The target was a toxin from the Bacteroidota/Chlorobiota group, or possibly one domain of it: MKLKFEISELALEDLDNIWEYTVEQWSNEQANKYYNEIFSVIGKICENFDIGKPIDDVKKGHRRTNVKSHMIIYKVKGTTVYIDRILHQKMDIEKHLDE

The starting binder was a nanobody (VHH), numbered here sequentially along its chain: EVQLQASGGGLVQAGGSLRLSCAASGRISYAYVMAWFRQAPGKEREFVTAILARDGSTSYTDSVKGRFTISRDNAKNTVYLEMNSLKPEDTAVYYCATGIPLDFSDAKYPEEYSYWGQGTQVTVSS

A model of the two together, with the target as the first chain:
């Protein structure tokens, strides 16, 4: 079963921040590589949403999957994967998701 | 939600040039692809070109390579299509669109696009 995906406004901001940071610290090429890896993992979630760990203890119905230094926070509703946030792995998930 | 407004169409003689603009009403994340499609009377909508917001990568359908150039103005949230050496077969309504395909190689597929402009008519006389 292959699901569709939607990216939240906050996750789009997360992506823009990742792009800007990676370009500044490394290069356009490294930023592109990192973006491609993030979208590759989004694609894998759409093929099998169970690859992420449930985080119901932090936010009901949500899952997380890692990609490099970041984690993709998502939920599935019907036939759509909703990408809620893309946070650095050292961030406090509870604080950033409760807002 | 993004609203797109395409403009710059008109009537031009074969061999001439036109510049189309596509202005977006809202913020366009680096994740977005901006594209031009066209539809001639009695034909299906076809891919013309796309540009990836984050790095400026472009893709062109073969029939426009070397004649058309897509570009963007980050400050104005606007994408342009410079059309040179126009031919009568370029006559169509040109639509701009935006979306987030998982892979830029899928930018040619109209189902990857969530937001579409109303289009602008380009007519190339012989």
């Amino acid at each position: 079963m292959k699901l569709k995906f939607e990216i939240s406004e906050l996750a789009l901001e997360d992506l823009d921040n990742i792009w800007e940071y990676t370009v500044e610290q490394w290069s356009n090429e490294q930023a592109n590589k990192y973006y491609n890896e993030i979208f590759s993992v989004i694609g894998k979630i759409c093929e099998n949403f169970d690859i992420g760990k449930p985080i119901d203890d932090v936010k009901k119905g949500h899952r997380r999957t890692n990609v490099k230094s970041h984690m993709i926070i998502y939920k599935v509703k019907g036939t759509t994967v909703y990408i809620d946030r893309i946070l650095h792995q050292k961030m406090d998930i509870e604080k950033h998701l409760d807002e | 939600e993004v609203q797109l407004q395409a403009s710059g169409g008109g009537l031009v003689q074969a061999g001439g040039s036109l510049r189309l603009s596509c202005a977006a009403s809202g913020r366009i994340s680096y994740a977005y692809v901006m594209a031009w499609f066209r539809q001639a009377p009695g034909k299906e909508r076809e891919f013309v070109t796309a540009i990836l917001a984050r790095d400026g990568s472009t893709s062109y359908t073969d029939s426009v390579k070397g004649r058309f150039t897509i570009s963007r103005d980050n400050a104005k949230n606007t994408v342009y299509l410079e059309m040179n050496s126009l031919k009568p077969e370029d006559t169509a309504v040109y639509y701009c669109a935006t979306g987030i395909p998982l892979d830029f190689s899928d930018a040619k597929y109209p189902e990857e696009y969530s937001y579409w402009g109303q289009g602008t008519q380009v007519t190339v006389s012989s």

The site lay mostly on the target's helices, with F5 and I7 contributed by a strand. The nanobody's CDR1 loop faced a stretch of helix bearing L12, D16, W19 and E20, while CDR2 met W19, N32, Y35 and N36. CDR3 covered a hydrophobic patch formed by the target's F5, I7, F39, I42 and G43. All structures and binding outcomes described here were predicted by computer, and none was measured.

## Mutant 1: positions 32 and 100

The first mutant changed Y to F at position 32 and I to V at position 100. In CDR1, Y32 had only grazed the target's L12, while I100 in CDR3 had rested against I7 and F39. In the model, the pair appeared to boost binding, and this mutant became the current lead.

F32 settled against L12, V100 kept both hydrophobic partners, and the binder's Y30 gained contact with the target's Y35. Dropping a hydroxyl beside a leucine may have improved the fit, but neither mutation could be credited separately.

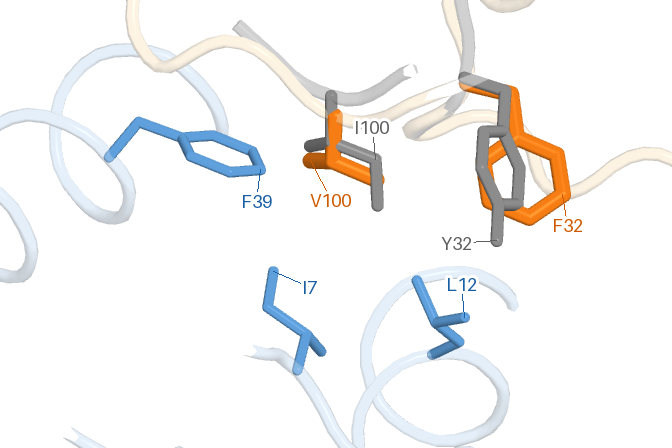
Y32F and I100V near I7, L12 and F39, with old side chains in gray, new ones in orange and target residues in blue. Here and below, any dashes link polar atoms that lie close in one sampled model; the text follows the consensus of the predictions, so the two can differ.

## Mutant 2: position 29

Next came S to R at position 29, where the small serine had formed a hydrogen bond with the target's D16. Versus the current lead, this variant was predicted to be a far weaker binder, and it was set aside.

The model could not place it reliably on the target. Arginine is a natural partner for aspartate, but a long side chain also needs room, which these surroundings may not have offered.

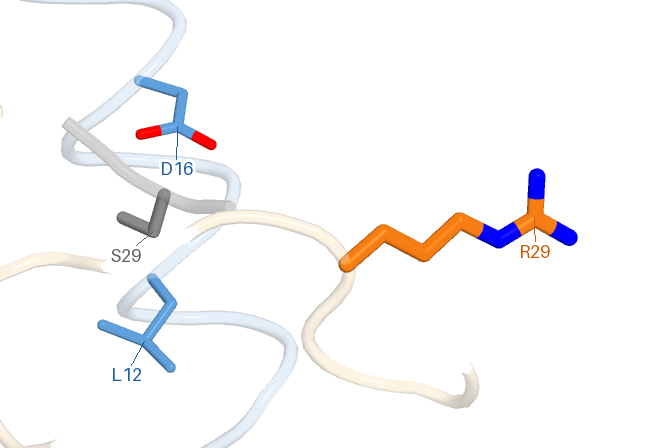
S29R laid onto the current lead's pose, beside the target's L12 and D16.

## Mutant 3: positions 31 and 32

This mutant combined A to Y at position 31 with F to L at position 32. The binder's A31 had lightly brushed the target's L12, L15, D16, Y35 and F39, and F32 had leaned on L12. The computed outcome was a much less stable complex, so neither mutation was kept.

No dependable binding geometry emerged. An alanine with so many close neighbors probably left little space for a tyrosine ring, although losing the ring at position 32 could also have mattered.

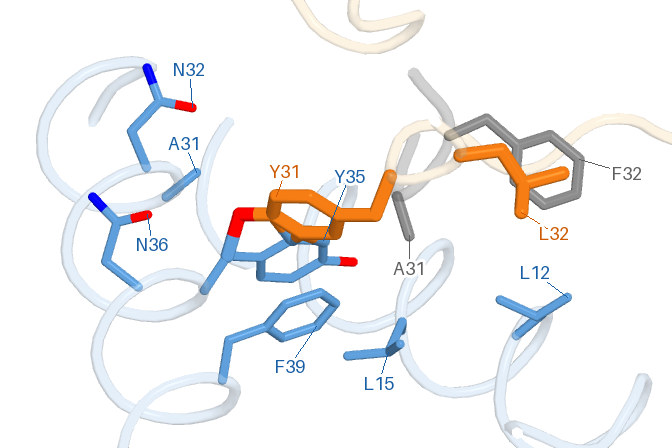
A31Y and F32L among target residues including L12, L15, Y35 and F39.

## Mutant 4: position 30

Here the mutation was Y to I at position 30. Y30 had lain against the target's D16, W19, E20 and Y35, and its backbone had made a hydrogen bond to D16. The predicted effect on binding was a loss, and the current lead stayed.

I30 kept the backbone bond and most of the packing but no longer reached E20. The binder's A31 gained contact with Y35, while its D55 lost both packing and a hydrogen bond with the target's N32. The cost may therefore have come partly from a disturbance in CDR2.

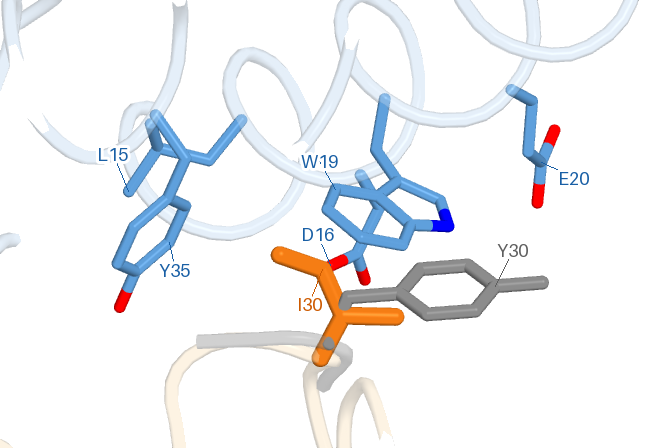
Y30I with the target's L15, D16, W19, E20 and Y35.

## Mutant 5: positions 31 and 54

The mutations were A to P at position 31 and R to L at position 54. A31 had sat loosely among the target's helical residues. R54, in CDR2, had stretched along W19 and Y35 and formed hydrogen bonds with N32 and N36. The modelled verdict was strongly detrimental, and both were dropped.

The mutant's position on the target was uncertain. Proline restricts the backbone, and leucine cannot make arginine's side-chain hydrogen bonds, so either could have been responsible.

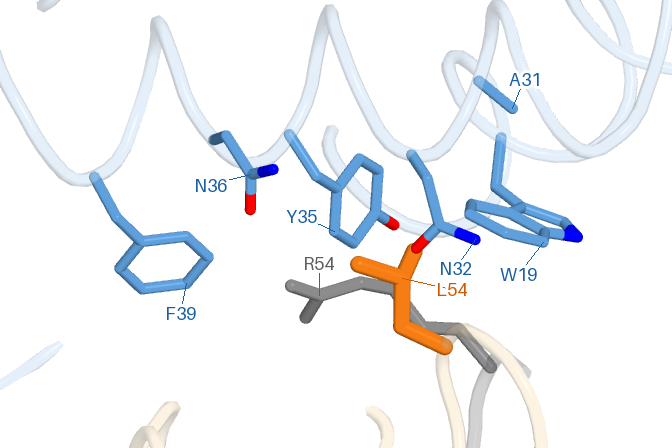
R54L laid onto the current lead's pose, near the target's W19, N32, Y35 and N36.

## Mutant 6: positions 27 and 30

This mutant changed R to S at position 27 and Y to F at position 30. R27 had formed a salt bridge with the target's D16, and Y30 had spanned D16, W19, E20 and Y35. Relative to the current lead, the pair was predicted to disfavor complex formation heavily, and it was not retained.

S27 made no lasting contact with the target. F30 held on to D16 and W19, backbone bond included, but lost E20 and Y35. The missing salt bridge and reduced packing were both plausible causes.

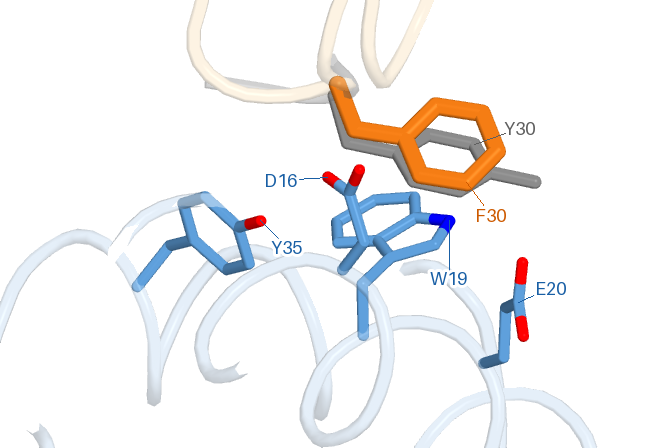
Y30F with the target's D16, W19, E20 and Y35.

## Mutant 7: positions 32 and 102

F to L at position 32 was paired with L to Y at position 102. F32 had touched the target's L12, while L102 had nestled among F5, F39, I42 and G43. In the model, these mutations appeared to compromise binding severely, and the current lead was kept.

The complex could not be modelled with confidence. Tyrosine may have been too bulky or too polar for the hydrophobic patch, but the accompanying mutation left the blame unresolved.

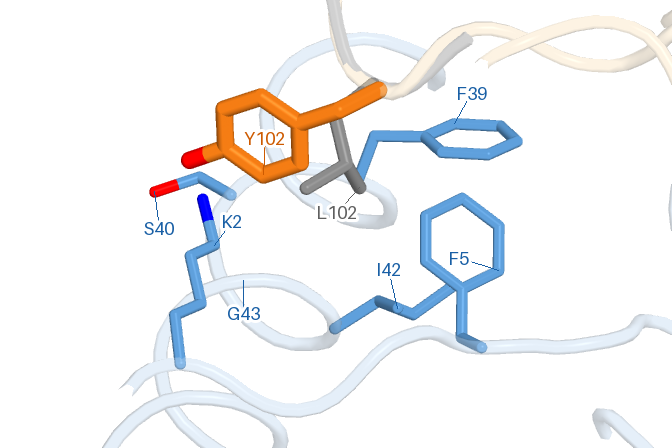
L102Y near target residues including F5, F39, I42 and G43.

## Mutant 8: position 102

The single mutation L to I at position 102 altered the shape of the side chain touching the target's F5, F39, I42 and G43. Versus the current lead, this variant was expected to be the weaker binder, so leucine stayed.

I102 retained the other partners but lost F39. Isoleucine is the same size as leucine but branches closer to the backbone, which suggested that this patch was sensitive to shape as well as hydrophobicity.

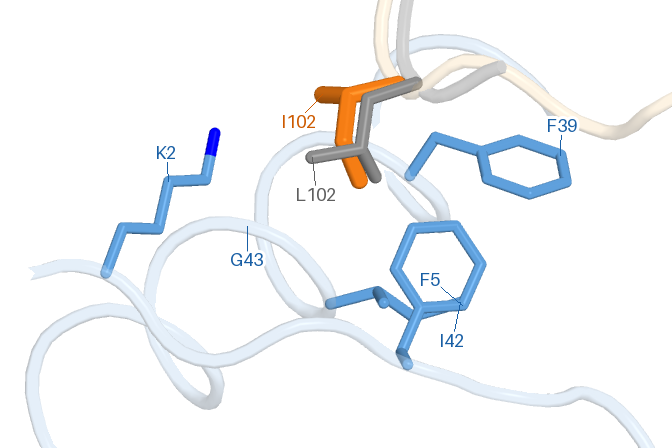
L102I with the target's K2, F5, F39, I42 and G43.

## Mutant 9: position 54

This mutant carried R to Y at position 54. The arginine had combined packing against the target's W19 and Y35 with hydrogen bonds to N32 and N36. The predicted result was a greatly destabilized complex, and the mutation was discarded.

The model found no convincing arrangement. With no second mutation involved, the result pointed to R54 itself: a rigid ring probably could not mimic a flexible chain that lay along aromatic residues and ended in hydrogen bond donors.

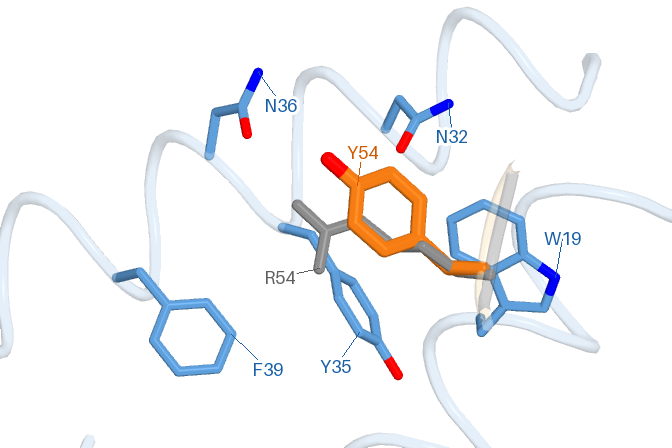
R54Y laid onto the current lead's pose, near the target's W19, N32, Y35, N36 and F39.

## Mutant 10: position 30

The next mutation, Y to L at position 30, replaced the ring that had touched the target's D16, W19, E20 and Y35. The computed call was a loss of binding, leaving the current lead in place.

L30 preserved the backbone bond to D16 and packing with D16 and W19, but gave up E20 and Y35. As in mutant 4, the binder's D55 also let go of the target's N32. In this version of the loop, tyrosine may have helped keep CDR2 seated.

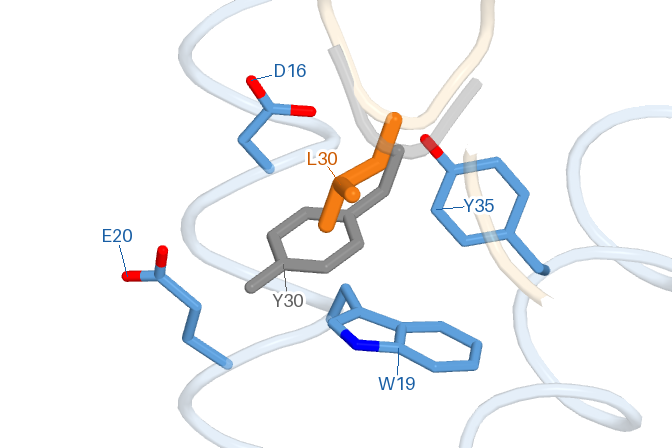
Y30L with the target's D16, W19, E20 and Y35.

## Mutant 11: positions 29 and 102

Here S to W at position 29 joined L to I at position 102. S29 had bonded to the target's D16, and L102 had occupied the patch around F5 and F39. The prediction judged the pair highly detrimental, and neither went forward.

No reliable placement was obtained. The mutation at position 102 had cost less on its own, so tryptophan probably added to the damage, perhaps by bringing a rigid, uncharged bulk up against an acidic surface.

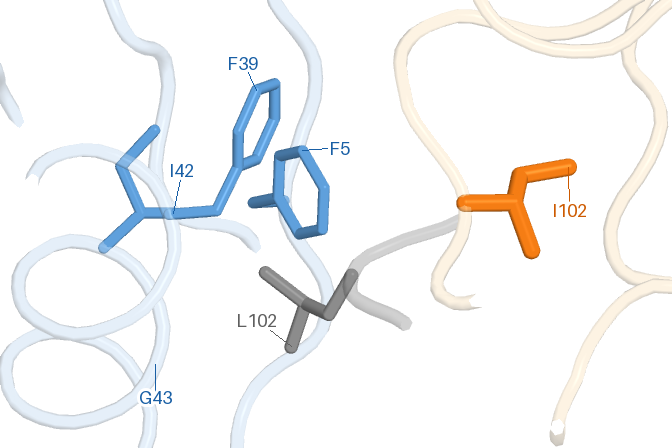
L102I laid onto the current lead's pose, near the target's F5, F39, I42 and G43.

## Mutant 12: positions 27 and 32

This mutant combined R to E at position 27 with F to L at position 32. R27 had paired with the target's D16, and F32 had rested on L12. Relative to the current lead, the modelled mutant seemed far less inclined to form the complex, and it was set aside.

Its binding mode remained unresolved. A negative charge facing D16 would be expected to turn attraction into repulsion. Leucine at position 32 had now appeared in three poor mutants, though always with another mutation.

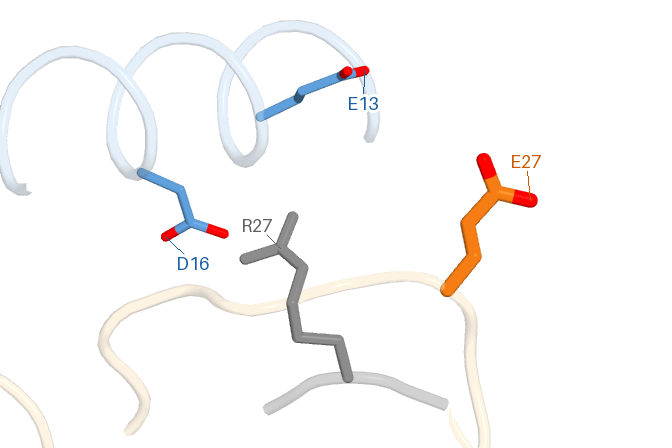
R27E laid onto the current lead's pose, beside the target's E13 and D16.

## Mutant 13: positions 29 and 30

S to R at position 29 was combined with Y to I at position 30. S29 had made a hydrogen bond to the target's D16, while Y30 had bonded to D16 through its backbone and touched D16, W19, E20 and Y35. In the model, the pair appeared to boost binding, and this mutant became the current lead.

R29 formed salt bridges with E9 and D16 and lay along L12 and E13. I30 kept the backbone bond and traded E20 for L15. The target's Y35 also gained packing from the binder's A31 and a hydrogen bond from R54.

Each mutation had been unfavorable alone, so the benefit depended on the combination. The smaller residue at position 30 may have let the loop settle so that arginine could reach the acidic residues.

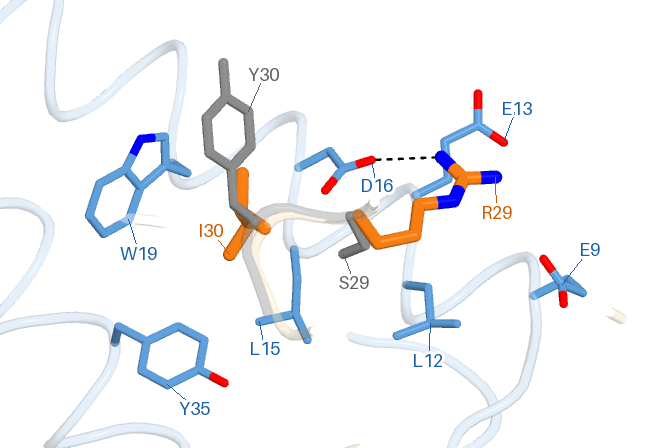
S29R and Y30I with target residues including E9, L12, L15, D16, W19 and Y35.

## Mutant 14: positions 30 and 32

The mutations were I to M at position 30 and F to G at position 32. I30 had fitted against the target's L15, D16, W19 and Y35, and F32 against L12. Versus the current lead, this variant was predicted to bind far more weakly, and it was dropped.

The model gave no trustworthy complex. Glycine removed a whole ring and methionine was more flexible than isoleucine, so either may have loosened CDR1.

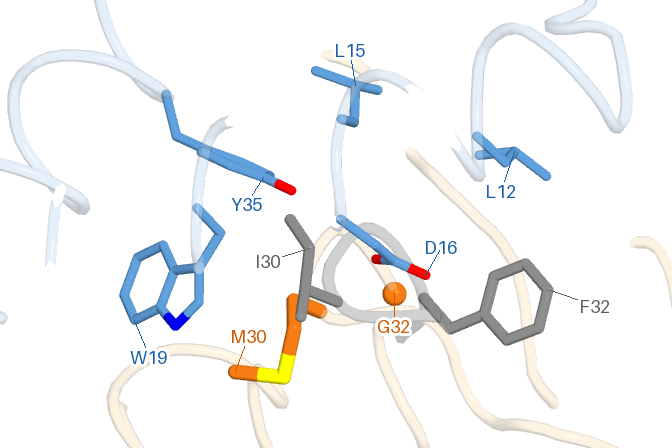
I30M and F32G near the target's L12, L15, D16, W19 and Y35.

## Mutant 15: position 52

This mutant changed L to A at position 52, a CDR2 residue that had made no persistent contact with the target. The computed outcome was a more stable complex, and the mutant became the current lead.

A52 did not engage the target either, and the binder's R54 lost its hydrogen bond to Y35. The contacts did not explain the gain, though an indirect effect on loop shape was possible.

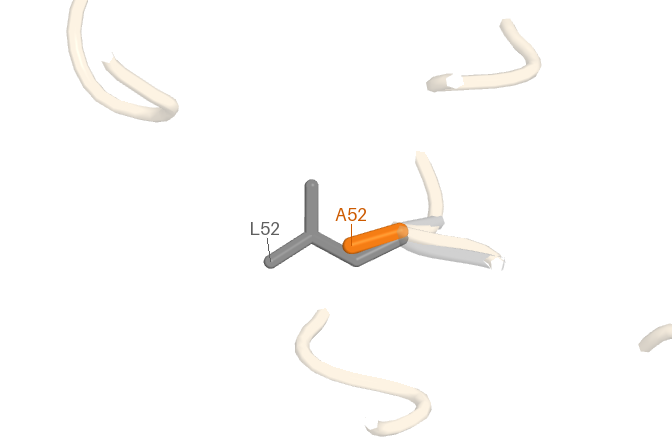
L52A, with no target residue close enough to be drawn.

## Mutant 16: positions 29 and 102

R to Y at position 29 came with L to F at position 102. R29 had made salt bridges to the target's E9 and D16 and touched L12 and E13, while L102 had sat among F5, F39, I42 and G43. The predicted effect on binding was a large loss, and the current lead stood.

The mutant could not be positioned with any certainty. Tyrosine lacked the charge for those salt bridges, and phenylalanine may have crowded the hydrophobic patch, but the two effects could not be separated.

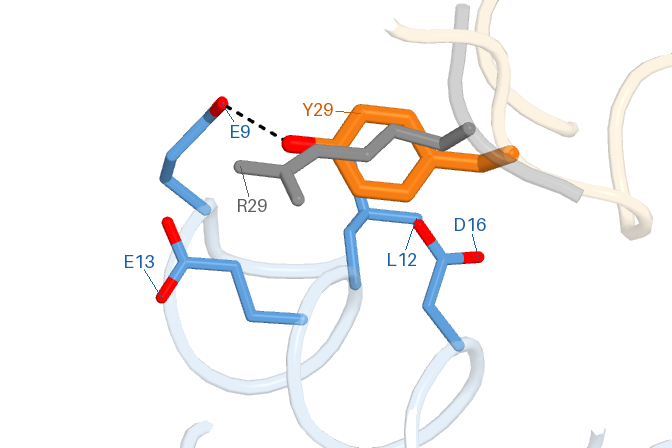
R29Y with the target's E9, L12, E13 and D16.

## The resulting design

The best design overall was mutant 15: EVQLQASGGGLVQAGGSLRLSCAASGRIRIAFVMAWFRQAPGKEREFVTAIAARDGSTSYTDSVKGRFTISRDNAKNTVYLEMNSLKPEDTAVYYCATGVPLDFSDAKYPEEYSYWGQGTQVTVSS

It carried S to R at position 29, Y to I at position 30, Y to F at position 32, L to A at position 52 and I to V at position 100. It was predicted to bind far better than the starting nanobody, with a confidently modelled interface.

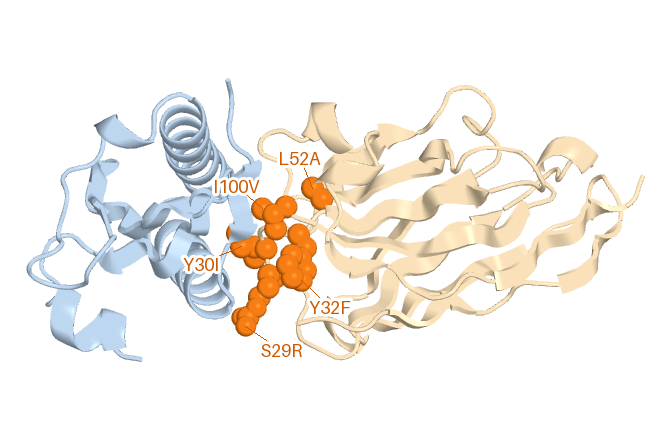
The whole final complex, with the target in pale blue, the binder in pale orange and side chains that differ from the start as orange spheres.

## What this target wanted

The predictions favored positive charge facing the target's acidic helix. In the final model, the binder's R27 paired with D16 and E20, and R29 with E9 and D16. Arginine at position 29 helped only alongside isoleucine at position 30, which fitted against L15, W19 and Y35 while its backbone bonded to D16. The best design also had a small alanine at position 31 and a phenylalanine at position 32 against the target's L12.

In CDR2, the predictions favored keeping R54 along the target's W19 and Y35, with both R54 and D55 forming hydrogen bonds to N32. Alanine was preferred to leucine at position 52, for unclear reasons. In CDR3, aliphatic side chains suited the hydrophobic patch: V100 against I7 and F39, and leucine, in preference to isoleucine, at position 102.

The predictions argued against replacing R54 with tyrosine or changing positions 29 and 30 one at a time from their starting residues. Mutants that removed the positive charge at position 27, replaced A31 or F32, or put an aromatic ring at position 29 or 102 also fared badly, although each of those warnings rested on paired mutations.